User: My target is the pilus assembly protein PilM from Acetobacteraceae, or possibly one domain of it.

Target sequence: MEYSKKINFQPVKVNSKTVSSITVTLPTAVQFAKFVEAGKNKSDMDAMFELVSECSGETPLTIKNLWFFVVQDAFSFLTQAPGTSSEKATKTSSETGES

Starting minibinder: NNDNDDEIEIISESEYQQETFINGARLKRVQGIKRMLEEEPEEGAEEKIALADEFASYHAEWASLLKKNAKKAKKVKKKMLDVLLKLLQ

Computed backbone of the complex, before any changes:
Amino acid sequence: MEYSKKINFQPVKVNSKTVSSITVTLPTAVQFAKFVEAGKNKSDMDAMFELVSECSGETPLTIKNLWFFVVQDAFSFLTQAPGTSSEKATKTSSETGES
Amino acid sequence: NNDNDDEIEIISESEYQQETFINGARLKRVQGIKRMLEEEPEEGAEEKIALADEFASYHAEWASLLKKNAKKAKKVKKKMLDVLLKLLQ
């Protein structure tokens, strides 16, 4: 079971530093609920940036300056459906992420 | 489709693609939760399944409005997300 994903990409500059990879970890229940709540008051794009930021340890500014396909790839990993029925994950994991 | 006499806000094609992507991910998550509850019911499963169905209904309404009237779609999306928050409890 993979809890984290490292994504490599052509370097980008954000302020005075260069970023060429990020690592995202599956969101906790609190992080995912925060993402859903953010969609009520902000654009879905901003909610997505915040989720990726929270799960990567990168600032929202950094995330917003990445190649969009990188953000999409990270988001798809973070929001993967609990898929099929044979998962043995805890009930908390089942409701918020891993299937 | 156009709405008579209402202020109509039309989102850009880029915004449409991104909204569809993000809310599609939300729907897939909800349907996955529903499938798990149907196979391994727990206490309260009937209520959570009903919430999942309610989410899918709002998502369909939201999707039908998204290209026609972004303001109305946003109102429906708020209800849709409220249902999802209840489901995640």

Where does the binder sit?

Expert: Its second and fourth helices lie against a mostly helical site, with nonpolar target residues F32, V36, M45, M48 and F75 beside charged K40 and D44. All structures and outcomes here are computed predictions, untested by experiment.

User: The first trial makes binder substitutions E42Y, D82Y and L85K. E42 has no lasting contact, D82 pairs with target K40, and L85 rests on target A33, V36 and E37. Does affinity go up or down?

Expert: Sharply down, in the prediction, with no reliable placement. Losing a salt bridge and charging a nonpolar contact could both hurt.

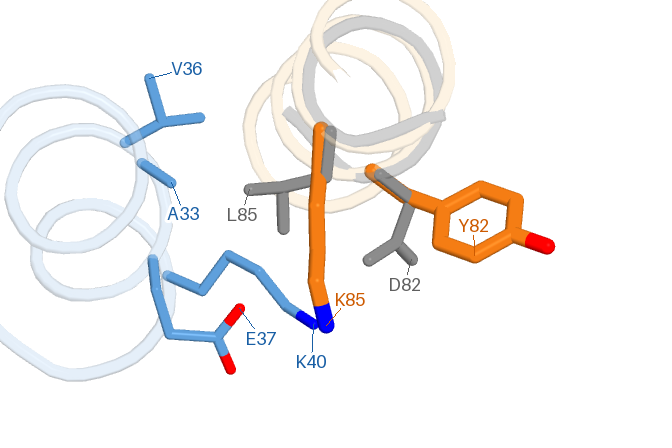
L85K and D82Y overlaid on the earlier pose near target A33, V36, E37 and K40, with old side chains gray, new ones orange and target residues blue. Throughout, dashed lines are the polar contacts of just the one model drawn; the text goes by what most predictions agree on, which may be fewer bonds.

User: What is the expected outcome of M36Y with L85F? Binder M36 touches target P82, and L85 covers target V36.

Expert: Much weaker binding is predicted, and the pose is uncertain. The rings may be too bulky, though neither is tested alone.

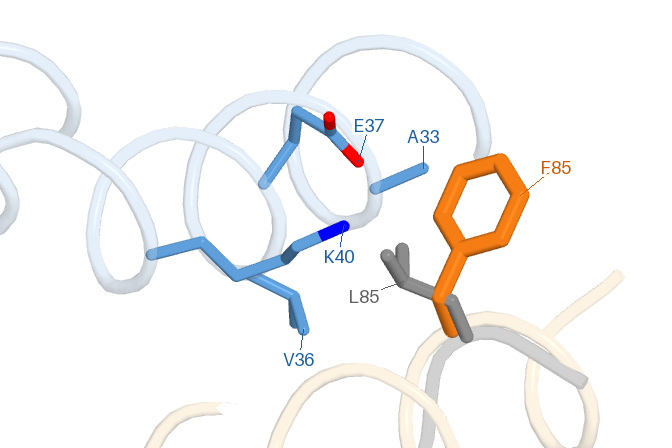
L85F overlaid on the earlier pose beside target A33, V36 and E37.

User: Do F21V, K48R and L85A make a better binder? F21 lies against target Q72 and F75, L85 against V36, and K48 has no steady partner.

Expert: No, a far poorer one is predicted, without a dependable pose. Shrinking F21 and L85 plausibly strips packing from both helices.

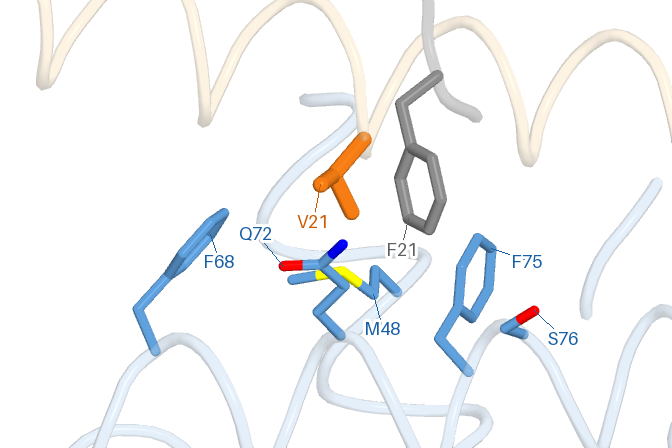
F21V beside target Q72 and F75.

User: Which way do E39K and L85D push affinity? Binder E39 holds no contact, while L85 meets target V36 and E37.

Expert: The prediction is steeply down, with no settled docking. Aspartate may suit neither nonpolar V36 nor acidic E37.

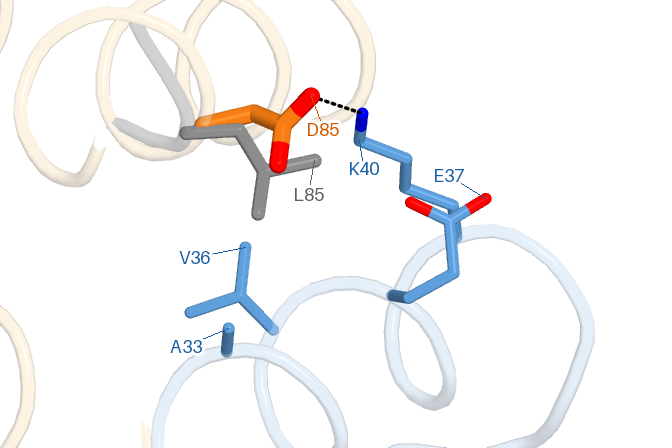
L85D beside target V36 and E37.

User: What should I expect from F21R with L85F? F21 lies on target Q72 and F75, and L85 on target V36.

Expert: Greatly diminished binding is expected. The placement is unreliable, but arginine seems a poor substitute for a ring against F75.

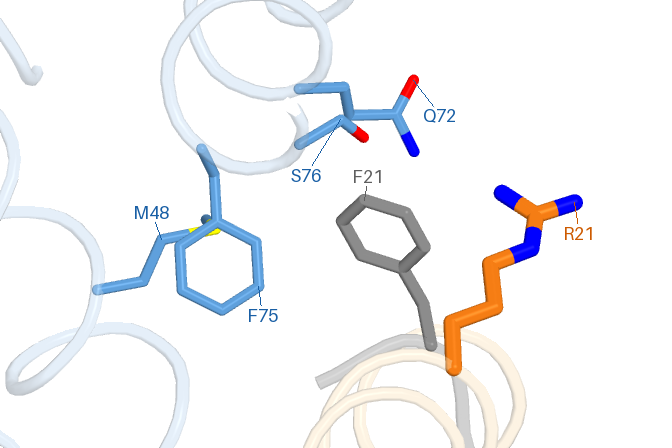
F21R overlaid on the earlier pose near target Q72 and F75.

User: Is an I22F, E39Q version better? I22 nestles among target D44, M45, M48 and F75, and E39 has no regular partner.

Expert: No, it is predicted to be much poorer. F22 keeps those neighbours, but binder Q18 loses target M45, F21 loses Q72, and N23 loses its hydrogen bond to D44. The larger ring may prop the helix away.

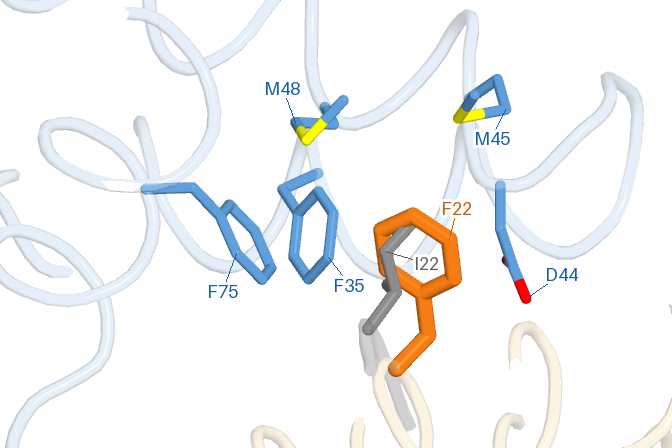
I22F among target D44, M45, M48 and F75.

User: Do E19Q and L81F raise or lower affinity? E19 sits near the like charge of target D44, and L81 lies on V36, G39 and K40.

Expert: They lower predicted affinity greatly, leaving the pose in doubt. Removing a repulsion should be harmless, so I suspect the ring fits badly against G39.

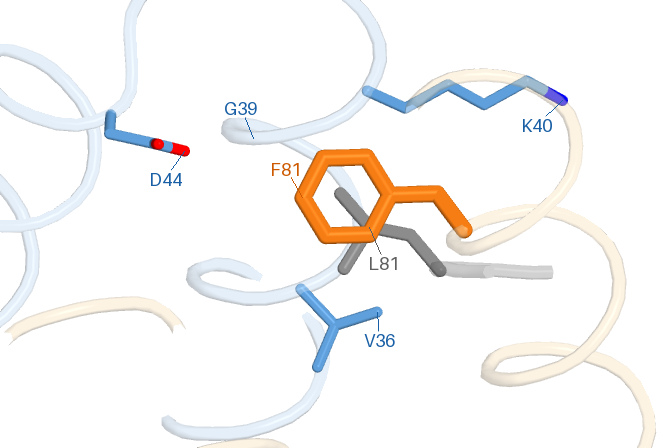
L81F near target V36, G39 and K40.

User: What is the likely result of L81I with D82T? L81 covers target V36 and G39, and D82 pairs with K40.

Expert: The model predicts far weaker binding, with no trustworthy pose. Threonine gives up the charge, and isoleucine's branching may spoil leucine's fit.

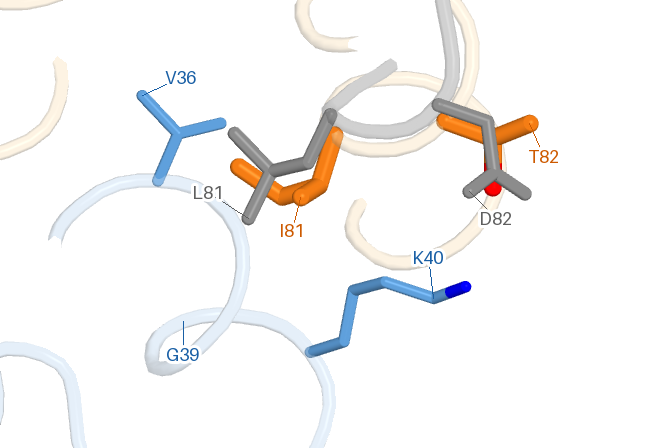
L81I and D82T near target V36, G39 and K40.

User: Would S12T and L84M give a better binder? S12 is in a loop without steady contact, and L84 touches target V36.

Expert: Yes, a better one is predicted, and it becomes the working design. M84 reaches target F32 as well as V36, and binder K78 now meets K40. T12 stays unengaged, so methionine's flexible reach is the likelier cause.

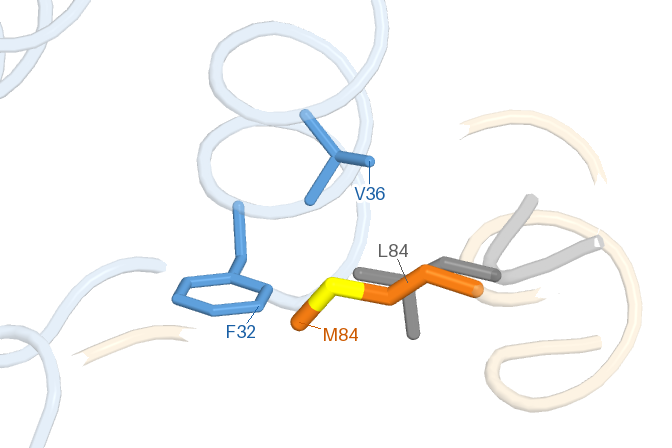
L84M beside target F32 and V36.

User: Up or down for F21Y, I22M and L88I? F21 and I22 share target F75, and L88 touches F32.

Expert: Far down, by prediction. M22 trades target M45 for F35, Y21 loses Q72, and I88 adds A33 and V36. Binder N23's hydrogen bond and K77's packing with D44 vanish, which may outweigh the additions.

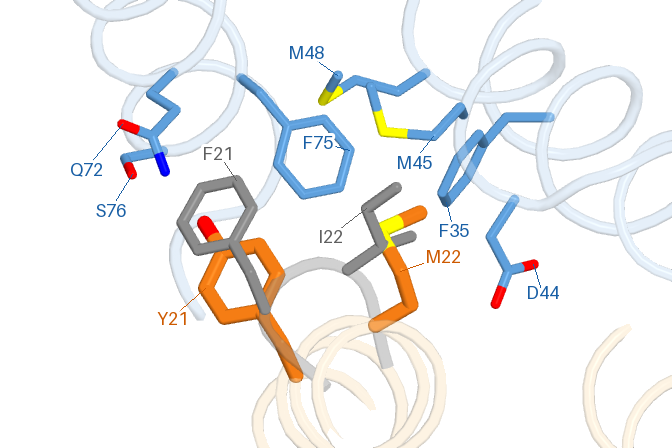
I22M and F21Y near target F35, M45, M48, Q72 and F75.

User: What is expected of R29Y with K78Y? R29 touches target F32 and hydrogen-bonds to the Q80 backbone, while K78 lies against K40.

Expert: Improved binding is predicted, and both join the working design. Y29 spreads over target F32 and the stretch from T79 to P82, while Y78 keeps K40. A ring may suit that surface, and removing a lysine beside K40 may ease repulsion.

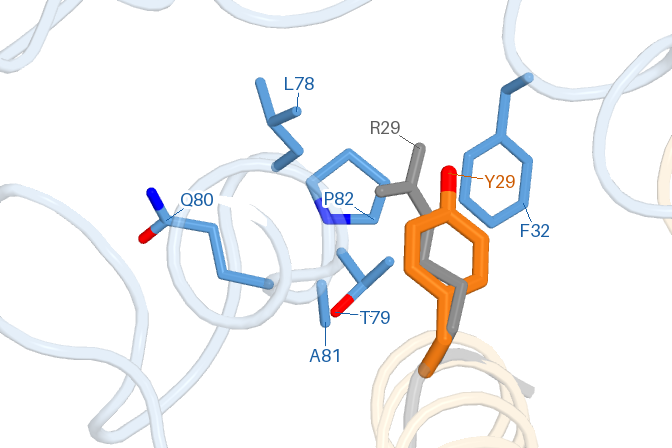
R29Y beside target F32 and residues L78 to P82.

User: Does I22E with K28M beat the working design? I22 sits among target D44, M45, M48 and F75, and K28 grazes A81.

Expert: No, it is predicted to be far poorer and cannot be placed with confidence. Burying an acid beside D44 is the likely cost.

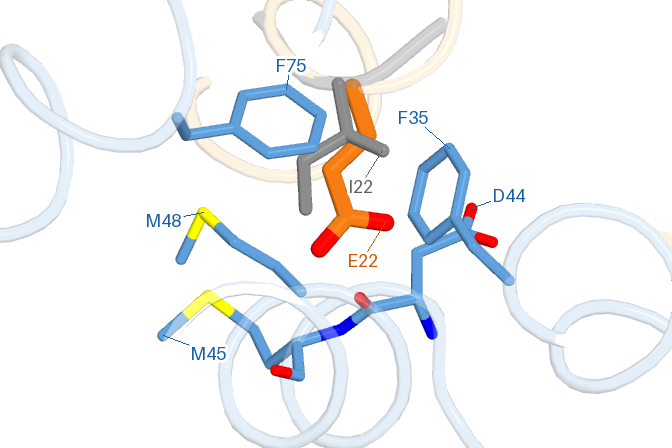
I22E overlaid on the earlier pose among target D44, M45, M48 and F75.

User: How does affinity move with N23D and K28M? N23 hydrogen-bonds to target D44, and K28 brushes A81.

Expert: Strongly down, as modelled. M28 still only brushes A81, but D23 faces D44 with a like charge, probably repelling it. Binder K77 and D82 also lose packing against target D44 and K40.

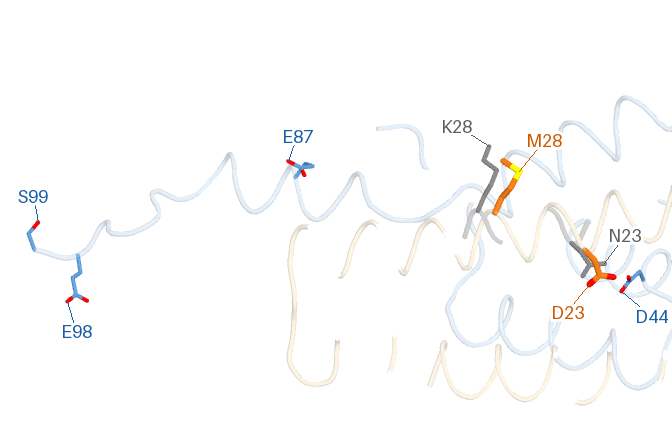
N23D and K28M, shown with target D44, E87, E98 and S99.

User: What outcome is likely for F21L with L81A? F21 meets target Q72 and F75, and L81 meets V36, G39 and K40.

Expert: Much weaker binding is expected, with no convincing pose. Both smaller side chains may leave gaps.

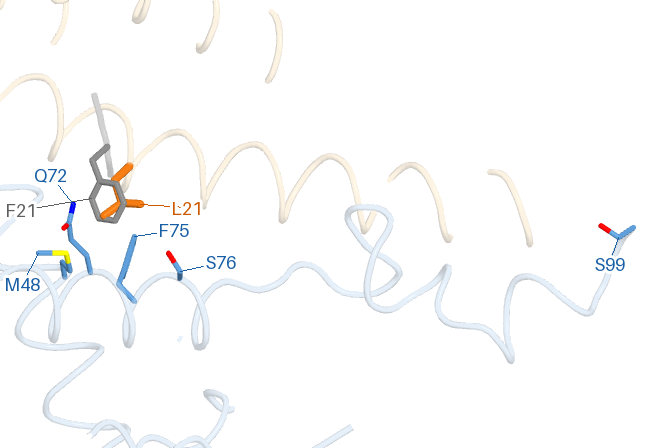
F21L near target M48, Q72 and F75.

User: Is the E19R, K28R, D82E version better? E19 presses against acidic target D44, K28 skims A81, and D82 pairs with K40.

Expert: Yes, it is predicted to be better, and all three enter the working design. R19 and R28 make only glancing contact, E82 keeps the salt bridge, and binder K77 gains a hydrogen bond to the target G39 backbone. Less repulsion at D44 may help, though no substitution is isolated.

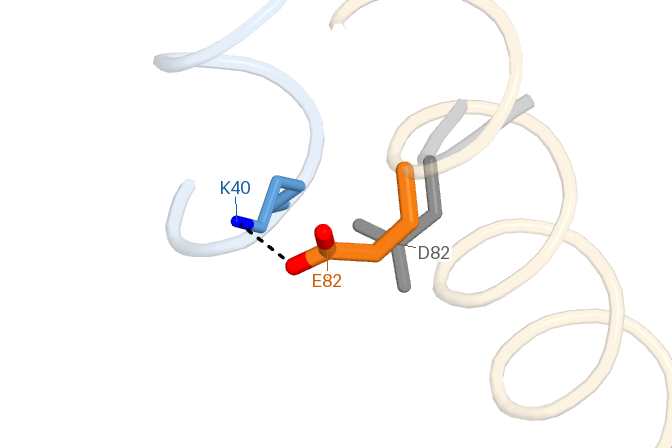
D82E beside target K40.

User: Do K77H and L85Y push affinity up or down? K77 bonds to target G39 and D44, and L85 touches V36 and E37.

Expert: Down a long way, as modelled. H77 hardly reaches its partners, Y85 keeps only E37, and binder N23 loses its bond to D44. Histidine probably lacks lysine's length and dependable charge.

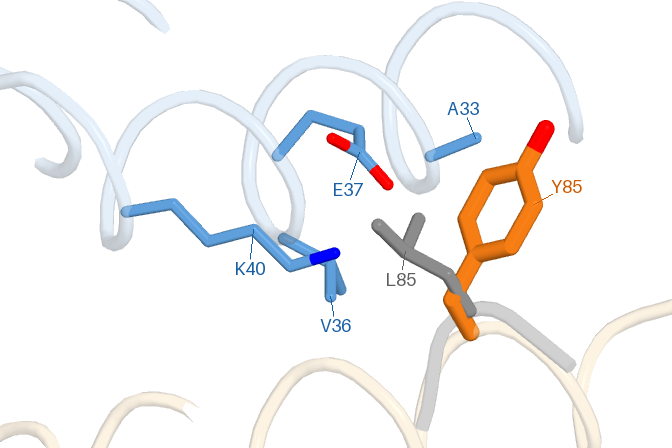
L85Y near target V36 and E37.

User: What do you expect from Y29R, A70S and Y78K? Y29 now rests on target F32 and P82, Y78 on K40, and A70 has no stable contact.

Expert: Diminished binding is predicted. R29 keeps both neighbours and regains the Q80 backbone bond, K78 still meets K40, and S70 stays free. The contacts don't explain the drop, but it agrees with the tyrosines helping as a pair.

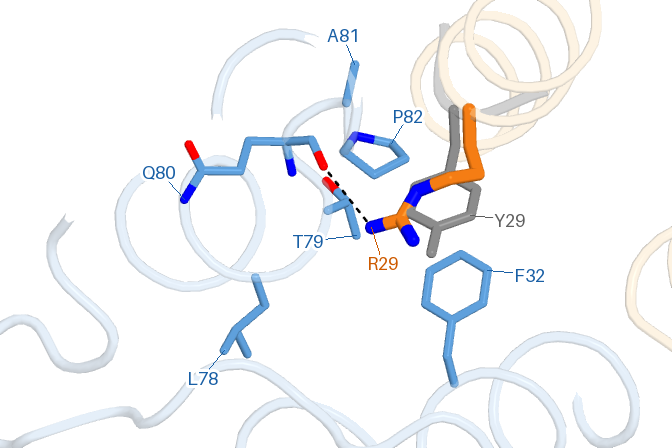
Y29R beside target F32, Q80 and P82.

User: Do Y29L and L88Y make a better binder? Y29 touches target F32 and P82, and L88 touches F32 and V36.

Expert: No, a much poorer one is predicted. L29 swaps P82 for T79, and Y88 loses F32. Binder R28 gains a hydrogen bond to T79, but K77 loses its bond to G39 and L81 leaves V36 and K40, suggesting that the fourth helix shifts.

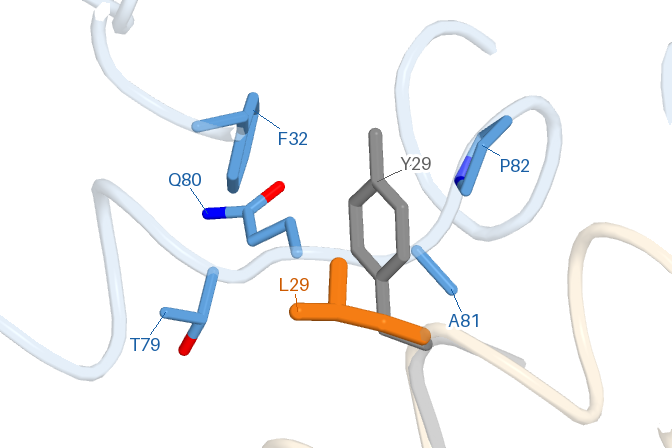
Y29L near target F32, T79 and P82.

User: Which way does affinity go with A25I, I33L and L88A? A25 sits against target F75, I33 grazes P82, and L88 covers F32 and V36.

Expert: Well down, by prediction, and the docking is uncertain. Isoleucine may crowd F75, while alanine may leave F32 exposed.

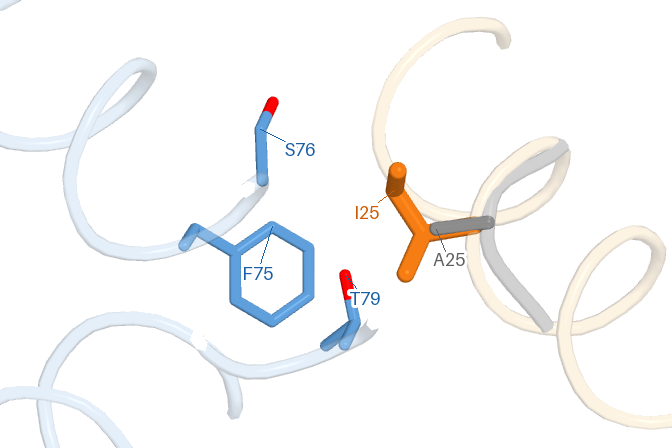
A25I near target F75, S76 and T79.

User: Which design is best overall?

Expert: The working design carrying S12T, E19R, K28R, R29Y, K78Y, D82E and L84M. It is predicted to bind far better than the start, with a confidently modelled interface.

Final sequence: NNDNDDEIEIITESEYQQRTFINGARLRYVQGIKRMLEEEPEEGAEEKIALADEFASYHAEWASLLKKNAKKAKKVKYKMLEVMLKLLQ

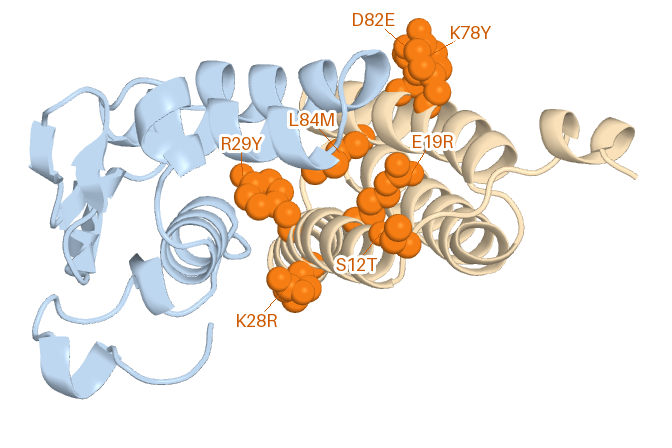
The final complex, with the target pale blue, the binder pale orange and side chains changed from the start as orange spheres.

User: So what does this target want from a binder?

Expert: The predictions favor closely fitted nonpolar side chains, although grouped substitutions leave individual roles uncertain. On the second helix, that means F21 and a small A25 against target F75, I22 among M45, M48 and F75, and Y29 between F32 and P82. On the fourth, it means leucines at 81, 85 and 88 and a flexible M84, all around target V36.

They also favor complementary polar partners. Binder N23, R26 and K77 engage target D44, while E82 and Y78 meet K40.

The predictions argue against acids near D44, giving up the salt bridges, and shrinking, enlarging or charging binder F21, I22 and the three leucines. Even similar nonpolar replacements there appear only in much poorer designs.